Scientist: The target is a DUF1643 domain-containing protein from Lactobacillales.

Target sequence: MFEKVSETMKLEMMVNPERTHRYVLSRIWDKKKELATVVTIYPSGLEALQGDLTSLLIVNQLVELGYGGFHSVNLFSKVGLKSTNAGSLHQAWDEGTDEVIQICAEKSAVIIFAWGSIGETNKIAGARIEQVKEKLQKDAKKWRILSDAEGQAYFHPLASKVRSQWNVVPYKEASKK

Starting minibinder: SDDKEKEKQKLVQEILELILKLRGNPGTRELWRELFEVIFDDDDDDEEAIKKLREIKEEAERILAQ

The predicted pose of the binder on its target:
Amino acid sequence: MFEKVSETMKLEMMVNPERTHRYVLSRIWDKKKELATVVTIYPSGLEALQGDLTSLLIVNQLVELGYGGFHSVNLFSKVGLKSTNAGSLHQAWDEGTDEVIQICAEKSAVIIFAWGSIGETNKIAGARIEQVKEKLQKDAKKWRILSDAEGQAYFHPLASKVRSQWNVVPYKEASKK
Amino acid sequence: SDDKEKEKQKLVQEILELILKLRGNPGTRELWRELFEVIFDDDDDDEEAIKKLREIKEEAERILAQ
Repeated sequence: MFEKVSETMKLEMMVNPERTHRYVLSRIWDKKKELATVVTIYPSGLEALQGDLTSLLIVNQLVELGYGGFHSVNLFSKVGLKSTNAGSLHQAWDEGTDEVIQICAEKSAVIIFAWGSIGETNKIAGARIEQVKEKLQKDAKKWRILSDAEGQAYFHPLASKVRSQWNVVPYKEASKK
Repeated sequence: SDDKEKEKQKLVQEILELILKLRGNPGTRELWRELFEVIFDDDDDDEEAIKKLREIKEEAERILAQ
């Protein structure tokens, strides 16, 4: 006799009619467990099944942490961004971006801010981060960031100091009084 | 079926076209939530999902006509 092991993951996304914005990509493998919302900078593309390295890393880390899936959302939902130059980020989100982010947050146990340090070096990204945080104030207890072993924070999921083992910690404002 | 899946996809796109025109009208957040739930949360069969999507579309049309 042998043991049969089978696992599934459902992948779905919401894309605007013009296919210029990806509002959310969801990957759910166990609906009996809690979900996470992961907020990054912009979408990798419109391919749901063909995962990139970032997506595979997120799945593995959330499985290890005991979650059953996640909603991948972005500060900027526009598809096809190749850089974070200020002109590229201008008008790279719409009302649907904000509505979907808020709904994902309501339905998740945690909201992991995984956009790295872009807000410190890009004024458009900094302003956008504050807009998103304001809209997520109702779920502030759910706010999390990625930290390394030394307590440094604000990492992108692929950062060398965190990518092998996430430390998901409560959000703390980076500086300023 | 393939026909039912195509109908669901068509309805989702029609709803998105309507909701994006609403721009913060009262009730818009609830329409987004209902659409999200049909796509990501509910375990409906095709007939029930299509019924829910038609109801969402009708409500979006009603709000837009005001």

Colleague: Every structure and outcome here is a computer prediction, with nothing measured.

Scientist: What happens with Leu20Gln and Trp32Met in the binder?

Colleague: The modelled interaction gets much weaker. Trp32, on the binder's second helix, lies against the target's Met14, Gly96, Glu99 and Val100. Methionine reaches Ile103 but leaves Gly96 and Glu99, suggesting that this surface suits a broad ring. Gln20, on the first helix, adds a hydrogen bond to target Glu18, but binder Gln13 and Arg29 lose polar contacts. The starting design remains the parent sequence.

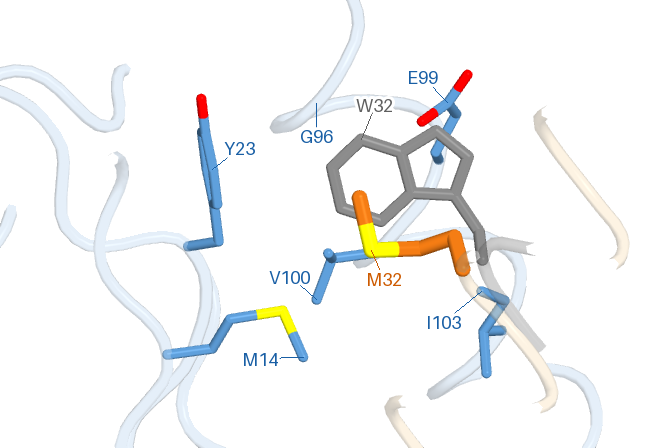
Trp32Met near target Met14, Gly96, Glu99 and Val100, with old side chains gray, new ones orange and target residues blue. The close-ups each come from a single predicted structure, whose polar contacts are dashed; some don't hold up in repeat predictions, and the text doesn't count them.

Scientist: What about Lys8Arg and Gln13Asp, on the first helix?

Colleague: They strengthen the modelled interaction, and both enter the parent sequence. Asp13 trades a hydrogen bond to the target's Val15 backbone for packing on Pro17 and a salt bridge with Arg19. That charge pairing may explain the gain, since Arg8 only grazes target Glu12, though binder Arg29 also gains a bridge to target Glu106.

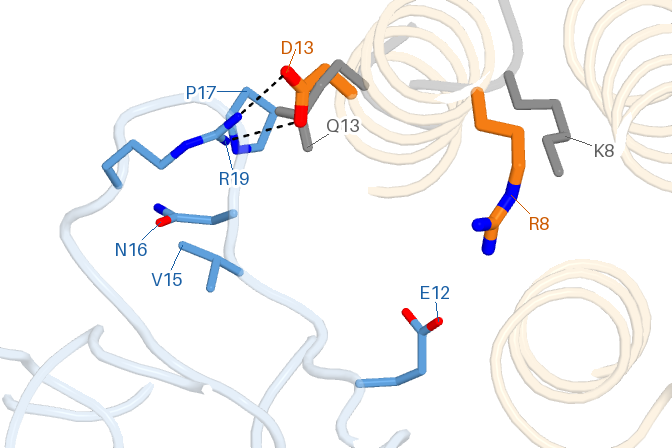
Gln13Asp and Lys8Arg with target Glu12, Val15, Pro17 and Arg19.

Scientist: And Arg29Tyr, Trp32Ser and Phe40Asp, on the second helix?

Colleague: The modelled interaction is far weaker, with no reliable placement of the binder. In the parent sequence, Arg29 pairs with the target's Glu99 and Glu106, while Trp32 and Phe40 both cover its Met14. Removing a positive charge and these rings probably costs too much, and Asp40 would sit near the like-charged target Glu12.

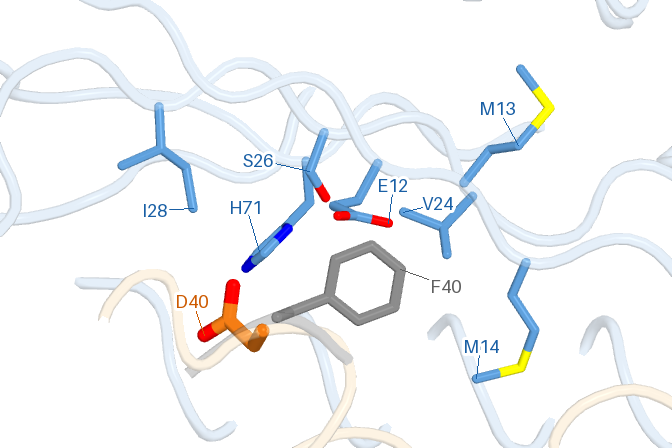
Phe40Asp overlaid on the parent sequence's pose, near target Glu12, Met14 and Val24.

Scientist: How do Asp3Glu and Lys51Arg fare?

Colleague: The modelled interaction is essentially unchanged, so the parent sequence stays. These positions, on the first and third helices, make no lasting target contact before or after, and each keeps its charge. Binder Arg29 loses its bridge to target Glu106, which hints that this pairing is dispensable.

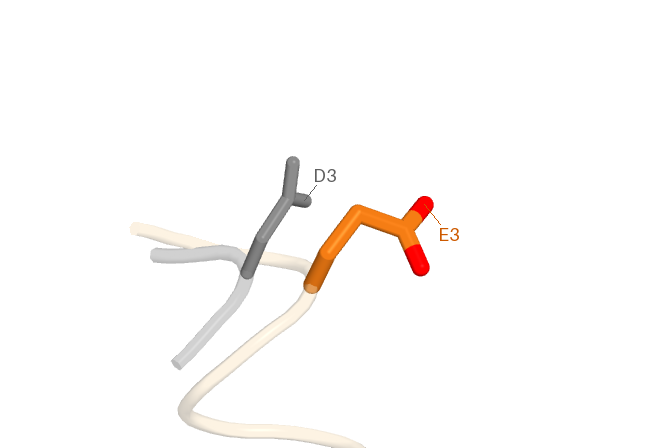
Asp3Glu, with no target residue close enough to draw.

Scientist: What do Leu20Met and Phe36Leu do?

Colleague: They greatly weaken the modelled interaction. Phe36, on the second helix, spans the target's Met14, His71, Ile103, Cys104 and Lys107. Leucine keeps Met14 and Ile103 and adds Val100, but misses the rest, so being hydrophobic may not suffice here. Met20 settles against target Tyr23, and its share in the outcome is unclear.

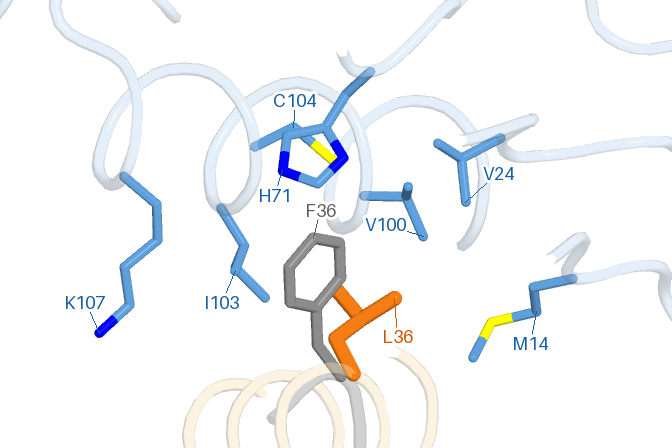
Phe36Leu among target Met14, His71, Val100, Ile103, Cys104 and Lys107.

Scientist: How about Leu35Phe with Phe40Met?

Colleague: The modelled interaction becomes much weaker. Met40 keeps most of the old ring's contacts along the target's strands but loses Ser26. Phe35 rests on target Met14 as leucine did, while binder Trp32 loses that contact. The larger residue may crowd its neighbour, although these small shifts don't fully explain the drop.

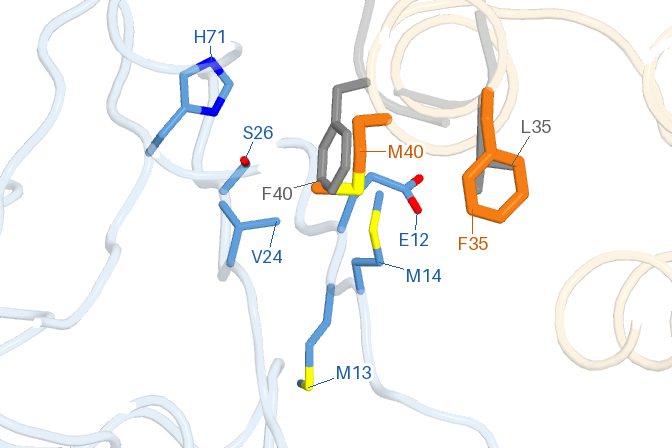
Phe40Met and Leu35Phe with target Glu12, Met14, Val24 and Ser26.

Scientist: What comes of Arg23His, Glu37Tyr and Ile39Val?

Colleague: A weaker modelled interaction. In the binder's loop, His23 still touches target Glu95 but lacks arginine's salt bridge. Tyr37 gives up both the packing and the bridge that glutamate makes with target Lys107. Val39 keeps target Glu12 and adds Met14, so the lost charge pairs seem the likelier cause.

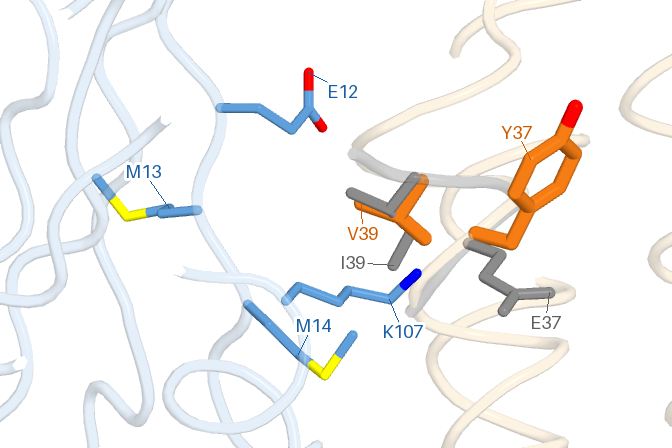
Ile39Val and Glu37Tyr with target Glu12, Met14 and Lys107.

Scientist: And Glu17Ile, Leu20Gly and Phe36Thr?

Colleague: The modelled interaction weakens sharply. Ile17 packs more closely on target Pro17, but Gly20 loses leucine's light contacts and may destabilize its helix. Small, polar Thr36 reaches only target Met14 and Ile103, presumably leaving the ring's site underfilled. The parent sequence still carries just Lys8Arg and Gln13Asp.

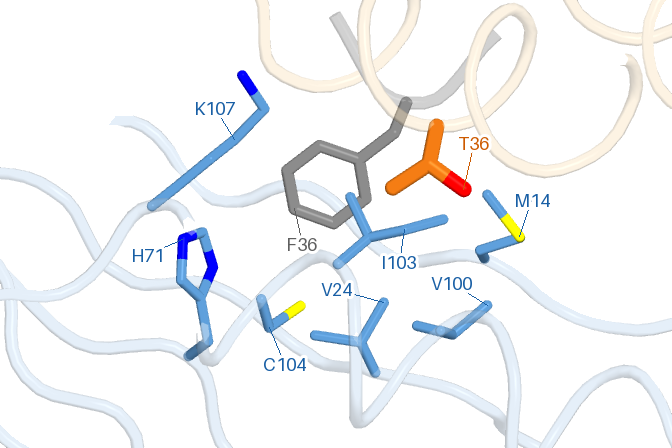
Phe36Thr near target Met14, His71, Ile103, Cys104 and Lys107.

Scientist: What about Leu16Ile, Leu20Phe and Phe40Ile?

Colleague: The modelled interaction gets stronger, and all three join the parent sequence. Ile16 keeps target Pro17 but leaves Met14, and Phe20 packs on target Asp94 where leucine only brushed nearby residues. Ile40 gives up target Met13 and Val24, keeps Glu12, Met14 and Ser26, and gains a backbone hydrogen bond to Lys10. Binder Phe36 also reaches target Val100, and Ile39 reaches Met14. The helix may be better seated, but no single edit can take the credit.

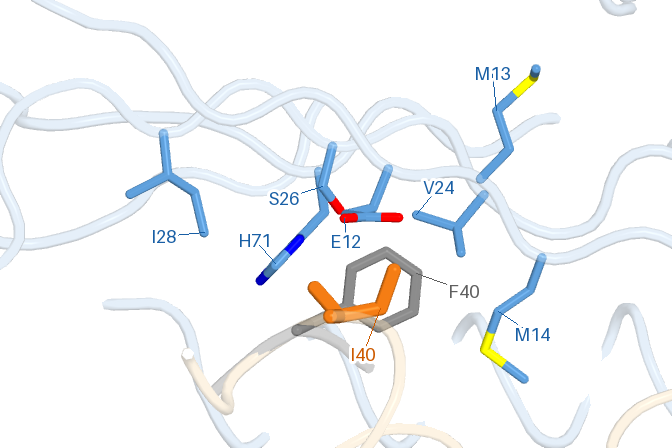
Phe40Ile beside target Glu12, Met13, Met14, Val24 and Ser26.

Scientist: What happens with Arg29Gln and Arg33Gln?

Colleague: The modelled interaction holds about level, and the parent sequence stays. The arginines form salt bridges with Glu99 and Glu106 on the target's helix, which the neutral glutamines merely skim. These bridges apparently add little, perhaps because water competes for the charges.

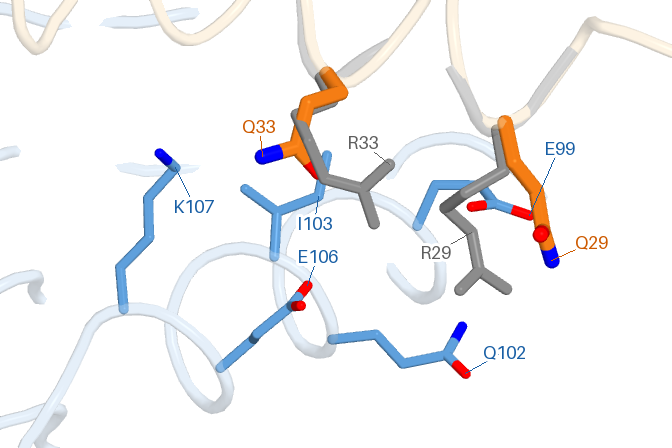
Arg29Gln and Arg33Gln facing target Glu99, Gln102, Ile103 and Glu106.

Scientist: How do Glu17Leu, Phe36Glu and Asp42Lys turn out?

Colleague: The modelled interaction is much weaker, and the binder's position becomes uncertain. Glu36 would put a charge among the target's hydrophobic Met14, Val100 and Ile103, which is probably costly. Lys42 also reverses a charge in the loop whose backbone bonds to target Lys10. The effect of Leu17, where glutamate meets target Pro17, can't be separated.

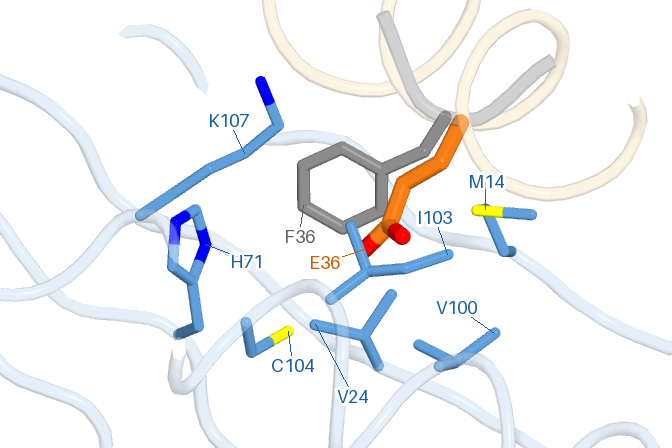
Phe36Glu overlaid on the parent sequence's pose, near target Met14, Val100 and Ile103.

Scientist: And Ile16Trp, Ile40Val and Asp43Trp?

Colleague: They leave the modelled interaction far weaker. Trp16 spreads from target Pro17 onto Met14, Val15, Asn16 and Tyr23, but binder Asp13 loses its bridge to Arg19, possibly through crowding. The shorter Val40 retains only target Met14. Trp43 forfeits bridges to the target's Lys10 and Lys31, although binder Asp42 takes them over. Wider contact at one position is no guarantee of a better fit.

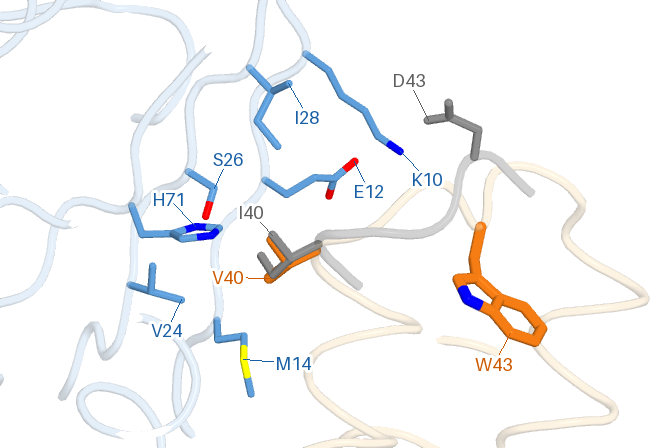
Ile40Val and Asp43Trp with target Lys10, Glu12, Met14 and Ser26.

Scientist: What do Phe36Ile and Asp41Gly give?

Colleague: The modelled interaction weakens. Like leucine, Ile36 touches the target's Met14, Val100 and Ile103 but misses His71, Cys104 and Lys107. Gly41, at the helix end, loses a salt bridge to target Lys107 and a backbone hydrogen bond to Lys31. Either loss could contribute.

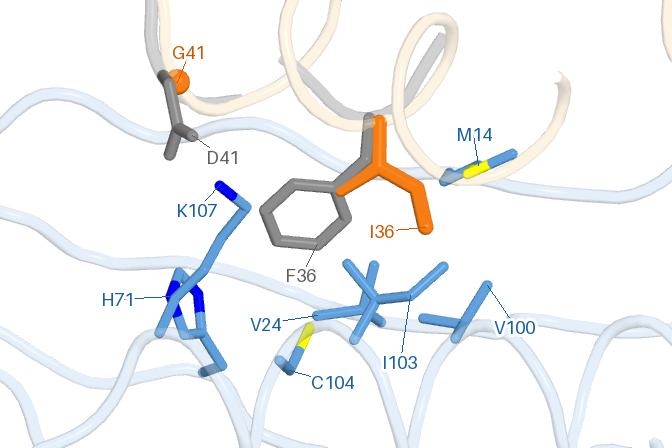
Phe36Ile and Asp41Gly with target Met14, His71, Ile103 and Lys107.

Scientist: How about Ile16Val, Phe36Tyr and Ile40Leu?

Colleague: There is a large weakening of the modelled interaction. Tyr36 forms a hydrogen bond with target His71 but leaves Met14 and Val100, and binder Asp41 loses its bridge to Lys107. The hydroxyl may pull the ring out of place. Leu40 gains target Val24 but loses Ser26 and the backbone bond to Lys10, while Val16 keeps target Pro17.

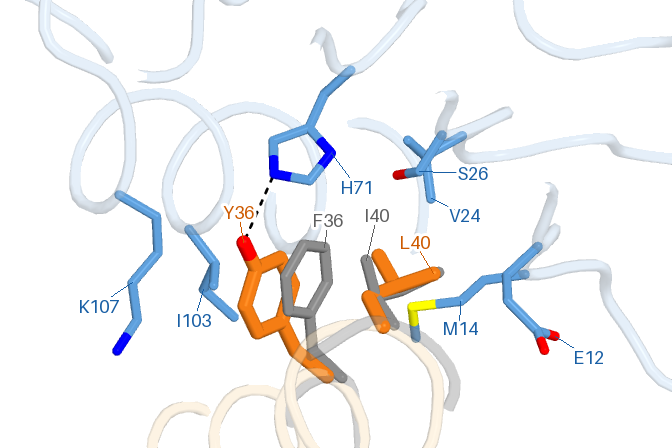
Phe36Tyr and Ile40Leu with target Met14, Val24, Ser26, His71 and Lys107.

Scientist: And Ile16Val with Phe20Met and Arg23Gln?

Colleague: The modelled interaction barely changes, so the parent sequence is kept. Val16 still meets target Pro17, Met20 packs on Glu95 in place of Asp94, and Gln23 grazes Glu95 as arginine does. This region seems tolerant of modest edits, which points to positions 36 and 40 for the previous variant's drop.

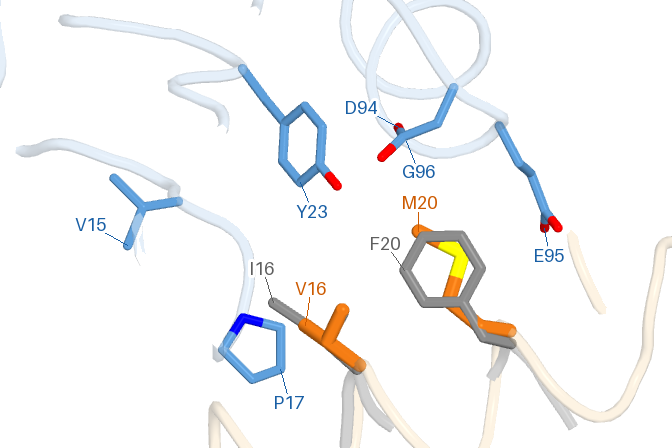
Phe20Met and Ile16Val near target Pro17, Asp94 and Glu95.

Scientist: What happens with Trp32Asn, Phe36Tyr and Asp43Trp?

Colleague: The modelled interaction gets far weaker, with no dependable bound arrangement. Small, polar Asn32 is unlikely to replace tryptophan's coverage of the target's Met14, Tyr23 and Val100. Tyr36 adds a hydroxyl to a largely hydrophobic site, and Trp43 removes an acid facing the target's Lys10 and Lys31. All three may contribute.

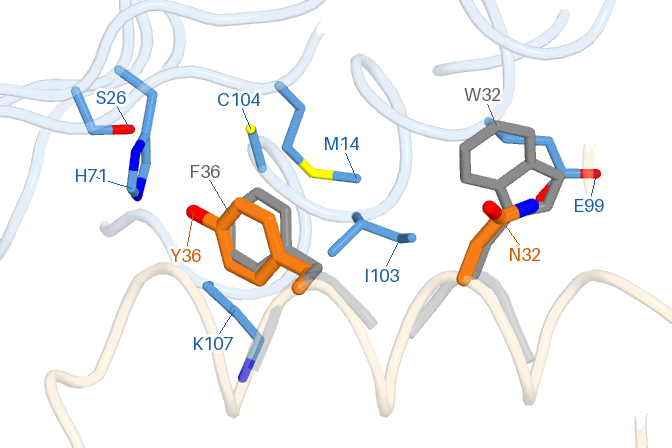
Phe36Tyr and Trp32Asn with target Met14, His71, Glu99 and Ile103.

Scientist: Which design is best overall?

Colleague: The one carrying Lys8Arg, Gln13Asp, Leu16Ile, Leu20Phe and Phe40Ile. Its modelled interaction is much stronger than the starting design's, and its interface is predicted with confidence.

Final sequence: SDDKEKERQKLVDEIIELIFKLRGNPGTRELWRELFEVIIDDDDDDEEAIKKLREIKEEAERILAQ

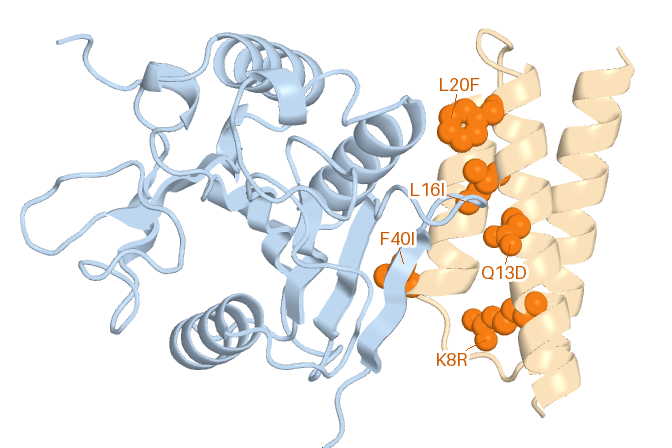
The final complex, with the target pale blue, the binder pale orange and side chains that differ from the start as orange spheres.

Scientist: So what does this target want from a binder?

Colleague: The predictions favor a helix that lays Trp32 and Phe36 over the hydrophobic surface around the target's Met14, Val100 and Ile103. Every variant replacing either ring has a weaker modelled interaction, though always with other edits present. Binder Leu35 and Ile39 add packing on Met14, and isoleucine suits position 40, against the target's strands.

Around that core, they favor acids facing the target's positive charges: binder Asp13 toward Arg19, Glu37 and Asp41 toward Lys107, and Asp43 toward Lys10 and Lys31. Positions 16 and 20 take hydrophobic side chains with some latitude, and the arginines at 29 and 33 appear replaceable by glutamine.

The edits to avoid, by these predictions, are smaller or more polar residues at 32 and 36, even tyrosine at 36, and probably extra bulk at 16 or 35 and aspartate at 40.